The target is the Na+-translocating membrane potential-generating system MpsC domain-containing protein from Cyanobacteriota.

Target sequence: MDTTPSTLLPTAGQIQRHLTQQFQRLYREQLNHATGKITCQLIDDKLLLVIEDSVTKPEQLLVQNGDAALAEQVRADLATALRPQIIQIAEEALDRDVVDILTDATLATGRTGIVIILSAPPDLRPAAKAAQA

Starting binder sequence: SRDEFKKILRAVDRAIEKFKGDEHGPFLQLLLKLKDRLKKKIKNGEYDESTVEEFKEARQEFKALMKIWIKIAKKKKKKKQ

Every gain, loss and tie described here, like every structure, is a computational estimate rather than a measurement.

The first step makes the binder swaps F62A and I72Y, and computed binding goes up. Both lie on helix 3. Ile72 has no lasting contact with the target, whereas the longer Tyr72 lies against target Thr80 and Ala81. Ala62 still meets target Pro58, as the phenylalanine did. The tyrosine's added reach is a plausible source of the gain, though the swaps are not tested apart. This design becomes the incumbent, the best so far and the base for further swaps.

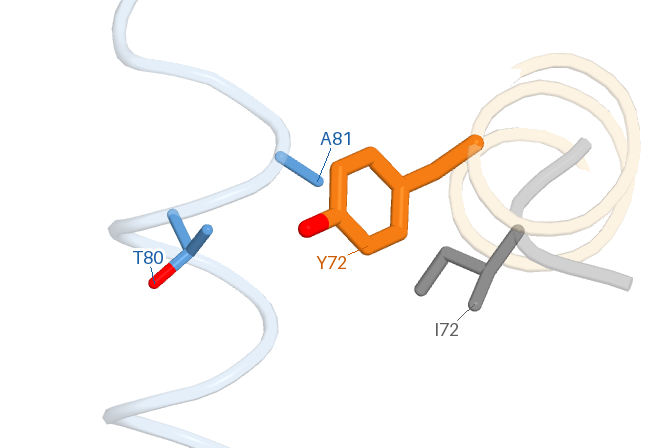
The I72Y swap, with the old side chain in gray, the new one in orange, and target Thr80 and Ala81 in blue. Only one of the repeated predictions is pictured each time, with dashes for its possible hydrogen bonds; the discussion ignores those that don't recur across predictions.

L34Y, Q60M and L65G together are expected to reduce affinity. On helix 2, Tyr34 makes fuller contact with target Leu61 than the leucine did, while binder position 60 only grazes target Asn32 either way. Gly65 gives up the side chain that rested on target Leu78. Glycine also tends to loosen a helix, so it is the likeliest culprit. The incumbent stays.

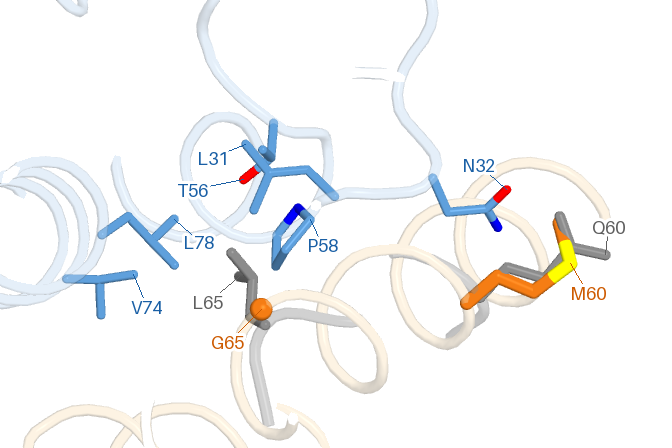
L65G and Q60M, shown with target Leu31, Asn32 and Leu78.

With Q29R, L65M and W69M, the design is superior by the score. Arg29 keeps the glutamine's contact with target Leu70 and adds a hydrogen bond to target Gln73. Met65 extends from target Leu78 to Thr56 and Pro58, and Met69 touches target Leu78 as well as the Asp77 that the tryptophan met. Flexible methionines may follow this largely nonpolar surface more closely, although the credit cannot be divided. All three swaps enter the incumbent.

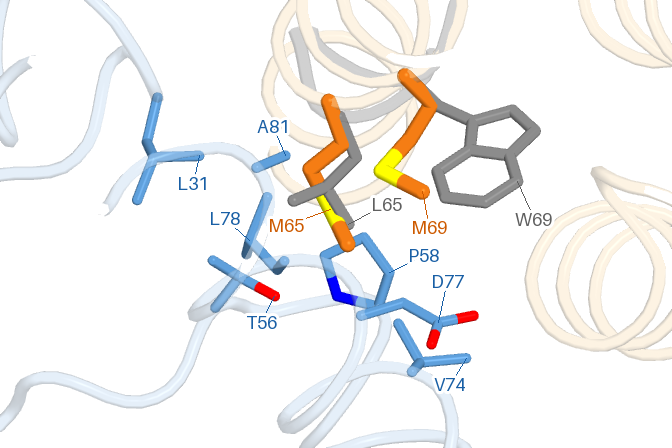
L65M and W69M among target Thr56, Pro58, Asp77 and Leu78.

The next step combines K33F, A64V and I68V, and computed binding falls sharply. Binder Lys33 forms a salt bridge with target Asp67, which Phe33 exchanges for contacts with target Leu61 and Asn65. Val64 reaches target Asn32 in addition to Leu31, but the shortened Val68 lets go of target Leu31 and Ala81. Lost charge pairing, crowding at position 64 and thinner packing at 68 could each contribute. None of the swaps is kept.

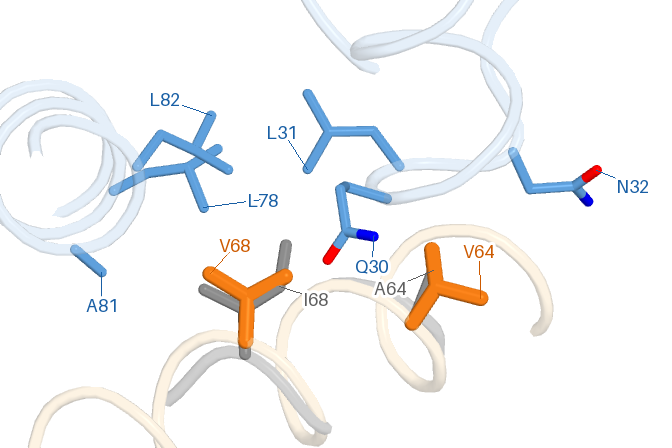
I68V and A64V beside target Gln30, Leu31, Asn32, Leu78, Ala81 and Leu82.

E61R, made alone, is expected to give a much weaker binder. Glu61, on helix 3, sits against target Thr56 and Pro58 and hydrogen-bonds to target His33 and the backbone of Lys57. Arginine stays in this area but loses those bonds, bonding to the backbone of target Asn32 instead. The site appears to prefer a compact hydrogen-bond acceptor to a long, positively charged donor.

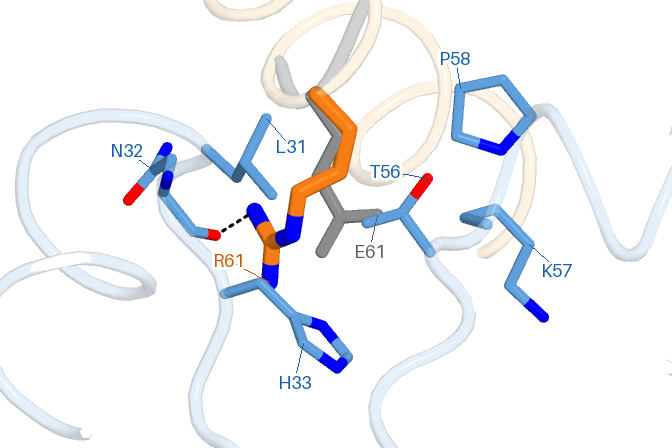
E61R with target Asn32, His33, Thr56, Lys57 and Pro58.

A design carrying R29F, A58F and A64L is far inferior by the score. Phe29 stays on target Leu70 but cannot make the arginine's hydrogen bond to target Gln73. Phe58 shifts from target Lys57 to Pro58 and Leu61, and Leu64 spreads from target Leu31 to Gln30 and Asn32. More contact need not mean a better fit: the two alanines may occupy places where helix 3 approaches the target too closely to accept bulk.

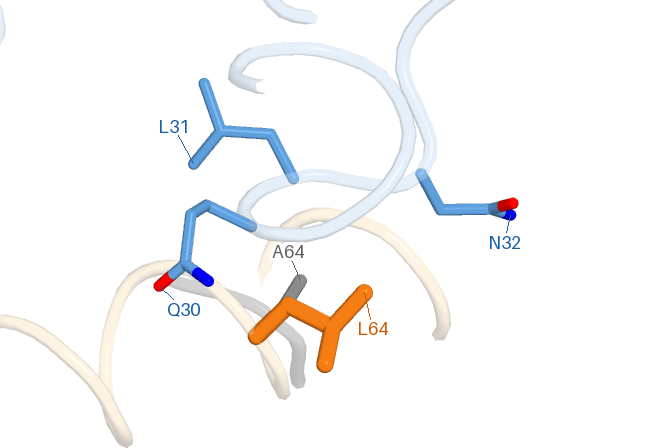
A64L next to target Gln30, Leu31 and Asn32.

The same positions next take R29Y, A58Q and A64N, and computed binding again drops steeply. The prediction yields no reliable arrangement of the complex, so there are no new contacts to explain the result. The incumbent keeps Arg29 against target Leu70 and Gln73, Ala58 against target Lys57, and Ala64 against target Leu31.

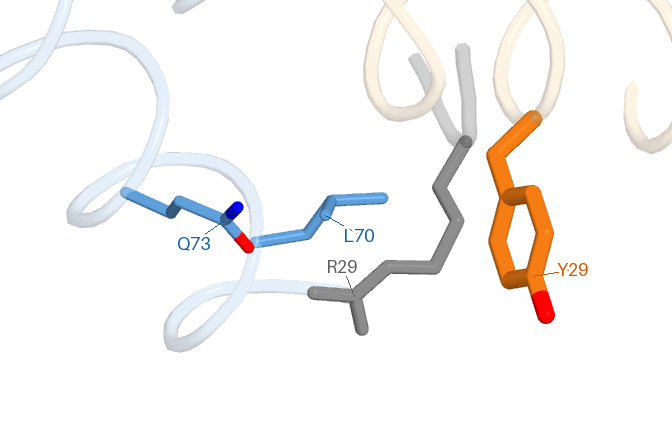
R29Y, drawn with target Leu70 and Gln73.

Pairing Q60E with E61D is expected to lower affinity. Binder position 60 remains at the fringe, just brushing target Asn32. Asp61 preserves the negative charge and the bond to the backbone of target Lys57, but it is a methylene shorter than glutamate and no longer reaches target His33. That lost reach is the visible difference, although the extra charge at position 60 may also matter.

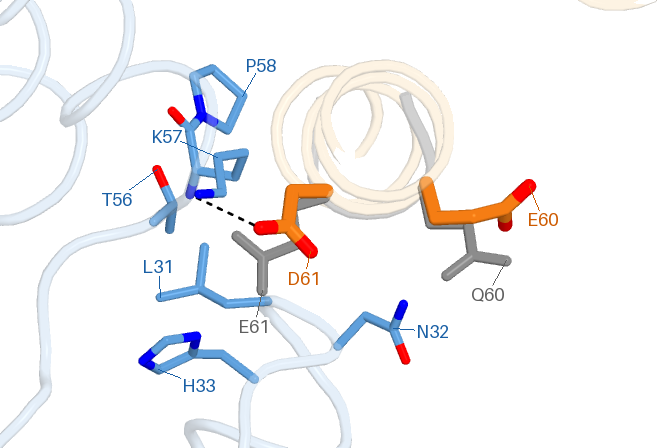
E61D and Q60E near target Asn32, His33, Thr56, Lys57 and Pro58.

When E61D is joined by K33F instead, computed binding also goes down. Asp61 again falls short of target His33, and Phe33 again forfeits the salt bridge to target Asp67 while lying against target Leu61, Leu62 and Asn65. Both aspartate designs trail the incumbent, which casts suspicion on their shared swap without isolating it.

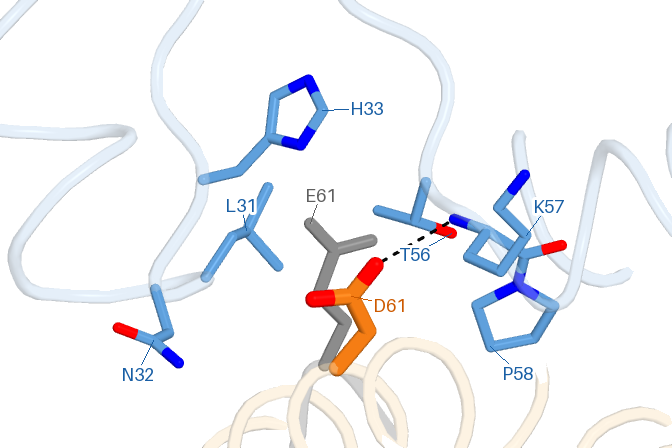
E61D, shown with target His33, Thr56, Lys57 and Pro58.

The single swap L30F is expected to reduce affinity greatly. On helix 2, leucine and phenylalanine touch the same nonpolar target residues, Pro58, Leu62 and Val74. Elsewhere, binder Pro26 loses target Val74 and binder Ile68 loses target Leu82. The local contacts do not explain so large a fall, but a rigid ring in a space suited to leucine might wedge the two surfaces apart.

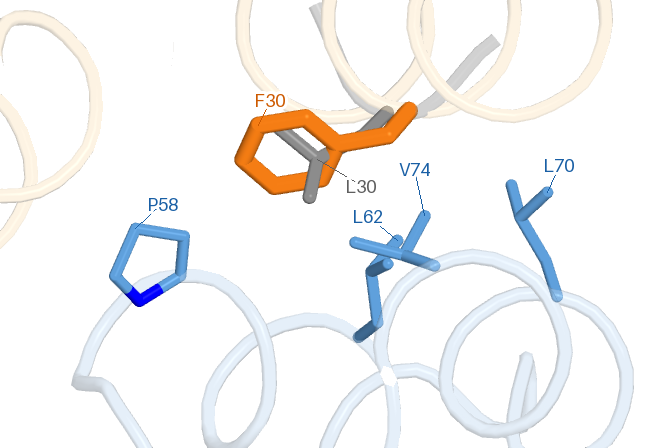
L30F amid target Pro58, Leu62, Leu70 and Val74.

With E61W, computed binding goes far down. Tryptophan hydrogen-bonds to target Thr56 and reaches target Val74, but it abandons the glutamate's bonds to target His33 and the Lys57 backbone. Binder Phe55 and Ala58 lose contacts as well. As with arginine, a large side chain that misses this stretch of backbone seems a poor replacement, whatever else it touches.

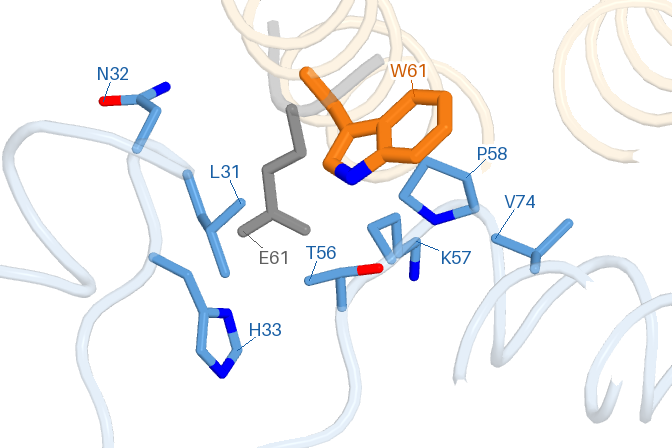
E61W with target His33, Thr56, Lys57, Pro58 and Val74.

A62L leaves computed binding essentially unchanged. In the incumbent, Ala62 only skims target Pro58, and leucine settles against it more fully. The added contact brings no clear benefit, which suggests that this position tolerates nonpolar side chains of different sizes. The incumbent retains alanine.

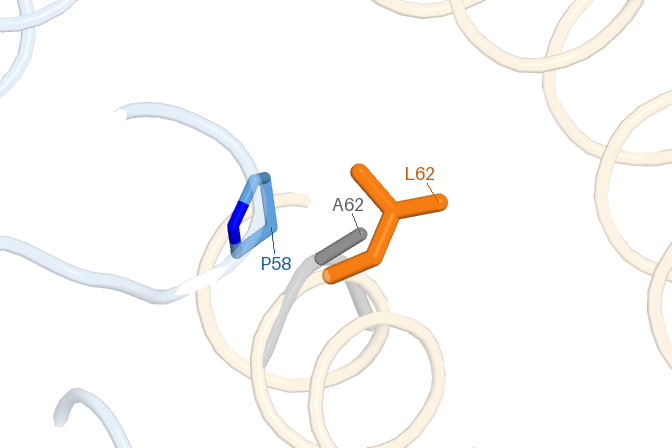
A62L beside target Pro58.

Combining R29F and L34V gives a design that is inferior by the score. Phe29 holds on to target Leu70 but lacks the hydrogen bond to target Gln73, and Val34 loses even the leucine's faint touch on target Leu61. The salt bridge from binder Glu54 to target Lys57 also disappears. The lost polar interactions may account for the decline, as may valine's poorer fit to a helix.

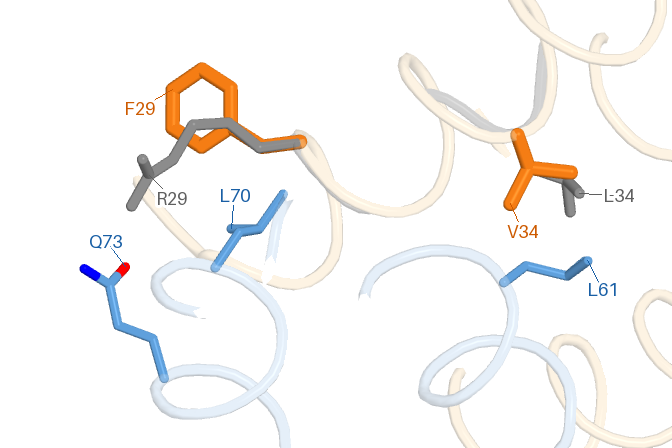
R29F and L34V with target Leu61, Leu70 and Gln73.

K33T with A58D is expected to make a far weaker binder. Thr33 still touches target Leu62 but has neither the length nor the charge to pair with target Asp67. Asp58 makes only glancing contact with target Lys57, where alanine sat snugly, and forms no salt bridge with it. A carboxylate in such close quarters may shed water without compensation, though either swap could be responsible.

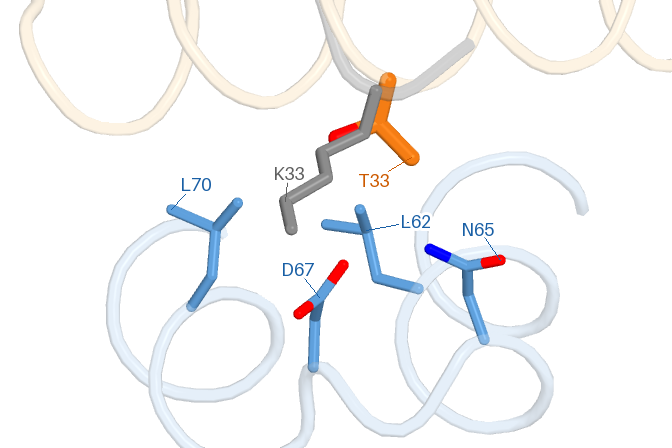
K33T near target Leu62, Asn65, Asp67 and Leu70.

Three swaps on helix 3, E54A, F55L and I68L, send computed binding sharply down. Ala54 loses the glutamate's salt bridge to target Lys57 and its contact with target Leu61, and Leu55 also withdraws from that leucine. Leu68 keeps target Ala81 and Leu82 but leaves Gln30, Leu31 and Leu78. The helix thus loses contact at widely separated points, which may explain the size of the fall.

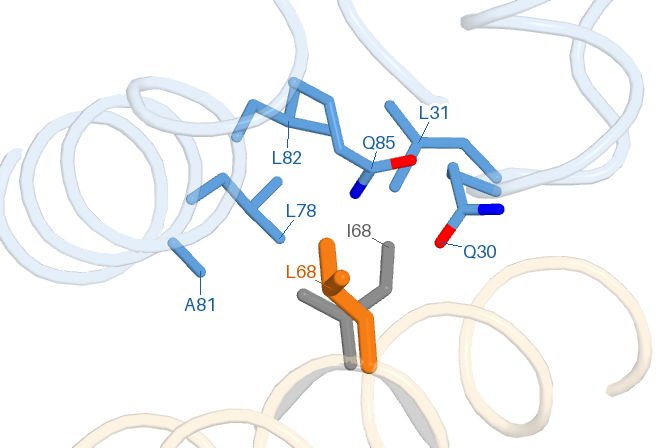
I68L among target Gln30, Leu31, Leu78, Ala81 and Leu82.

P26W is expected to reduce affinity. Pro26, on helix 2, rests on target Gln73 and Val74. Tryptophan keeps both, extends to target Leu78 and hydrogen-bonds to target Asp77. Meanwhile binder Leu30 parts from target Val74, and binder Phe55 from target Leu61. The large ring seems to win its contacts at the expense of the existing fit.

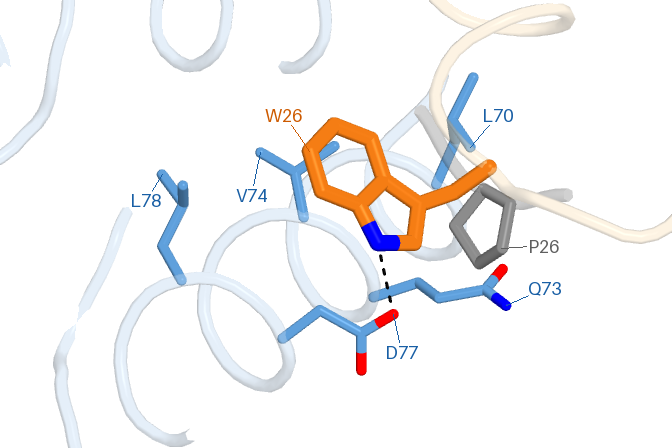
P26W with target Gln73, Val74, Asp77 and Leu78.

A step combining E57K, E61N and I68V comes out about level by the score. Asn61 loses target His33 but keeps the bond to the backbone of target Lys57 and adds bonds to the backbone of target Leu31 and Asn32. The binder's new Lys57 leaves the target's Lys57, which the glutamate touched, and also bonds to the Asn32 backbone. Val68 retains only target Gln30 and Leu82. The new bonds may offset the lost packing, and in this setting position 61 can do without a negative charge. The incumbent is unchanged.

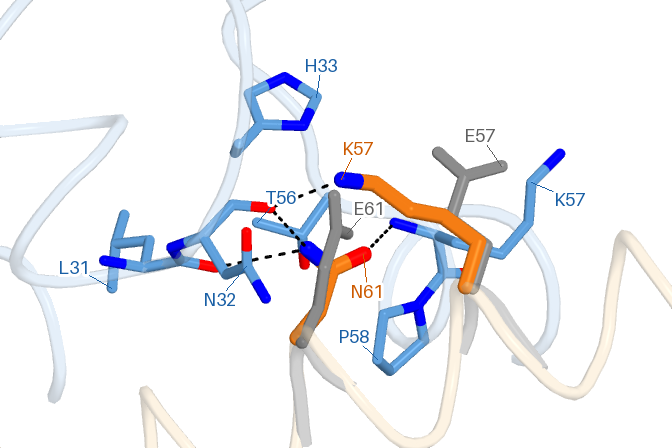
E61N and E57K beside target Leu31, Asn32, His33, Thr56, Lys57 and Pro58.

R37I, on its own, is expected to enhance affinity. Arg37, on helix 2, touches target Leu61 and Asn65 and hydrogen-bonds to the Leu61 backbone. Isoleucine keeps only the Asn65 contact, but binder Leu34 now closes onto target Leu61, and binder Ala58 onto target Pro58. A compact nonpolar residue here may let its neighbors seat better, outweighing the lost bond. Ile37 joins the incumbent.

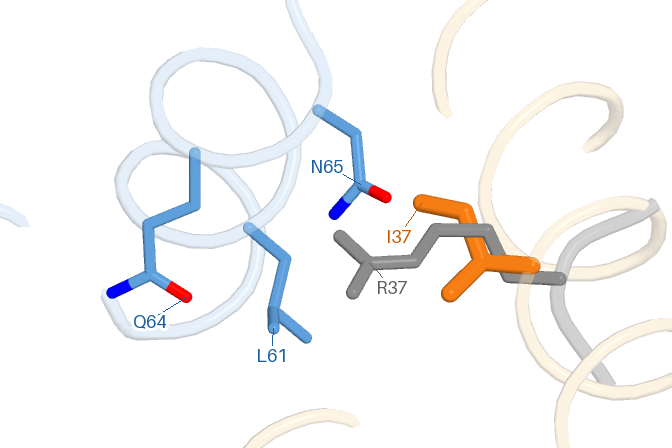
R37I next to target Leu61, Gln64 and Asn65.

With F27W, computed binding goes down. Phe27 scarcely reaches target Val74, whereas tryptophan lies against both Val74 and Asp77. However, binder Ala58 slips off target Pro58 and binder Met69 off target Leu78, while binder Ile68 and Met69 pick up target Ala81. As at position 26, a larger ring on helix 2 may disturb the seating of helix 3. The swap is dropped.

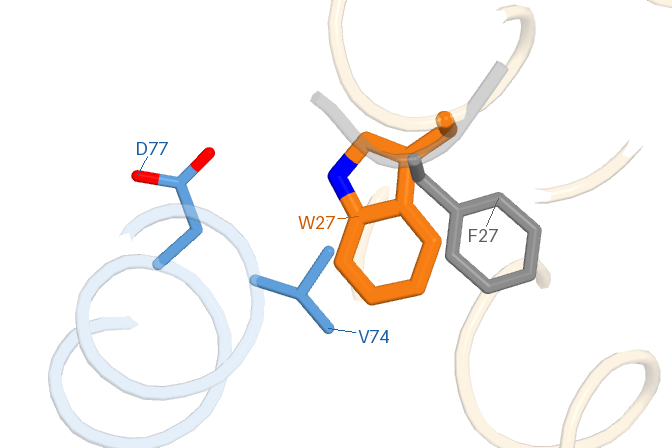
F27W with target Val74 and Asp77.

The best design overall carries Q29R, R37I, F62A, L65M, W69M and I72Y. It is expected to be a much stronger binder than the starting design, and its interface is predicted with confidence.

Final binder sequence: SRDEFKKILRAVDRAIEKFKGDEHGPFLRLLLKLKDILKKKIKNGEYDESTVEEFKEARQEAKAMMKIMIKYAKKKKKKKQ

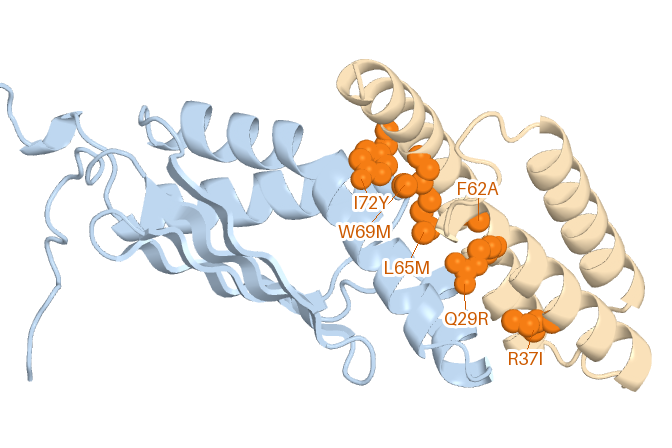
The final complex, with the target in pale blue, the binder in pale orange, and side chains that differ from the start as orange spheres.

Against this target, the predictions favor moderately sized nonpolar side chains at the center of the interface. On helix 2, Leu30 covers target Pro58, Leu62 and Val74, with Leu34 and Ile37 further along at target Leu61 and Asn65. On helix 3, Met65, Ile68 and Met69 gather around target Leu78, and Tyr72 extends the contact to target Thr80 and Ala81.

Around that center, they favor polar groups with matching partners. Binder position 61 does best with an acceptor for the backbone of target Lys57 that also makes further hydrogen bonds, as glutamate does and asparagine does in one combination. Binder Arg29 pairs with target Gln73 and binder Glu54 with target Lys57, while binder Lys33 lies on target Leu62, near Asp67. Support for these three comes only from combined swaps.

The predictions disfavor larger aromatic rings at binder positions 26, 27 and 30, and arginine or tryptophan at 61. Less directly, they argue against glycine at 65 and against replacing the alanines at 58 and 64. Added bulk is best judged by what happens across the whole interface, since it often gains contacts locally while costing others elsewhere.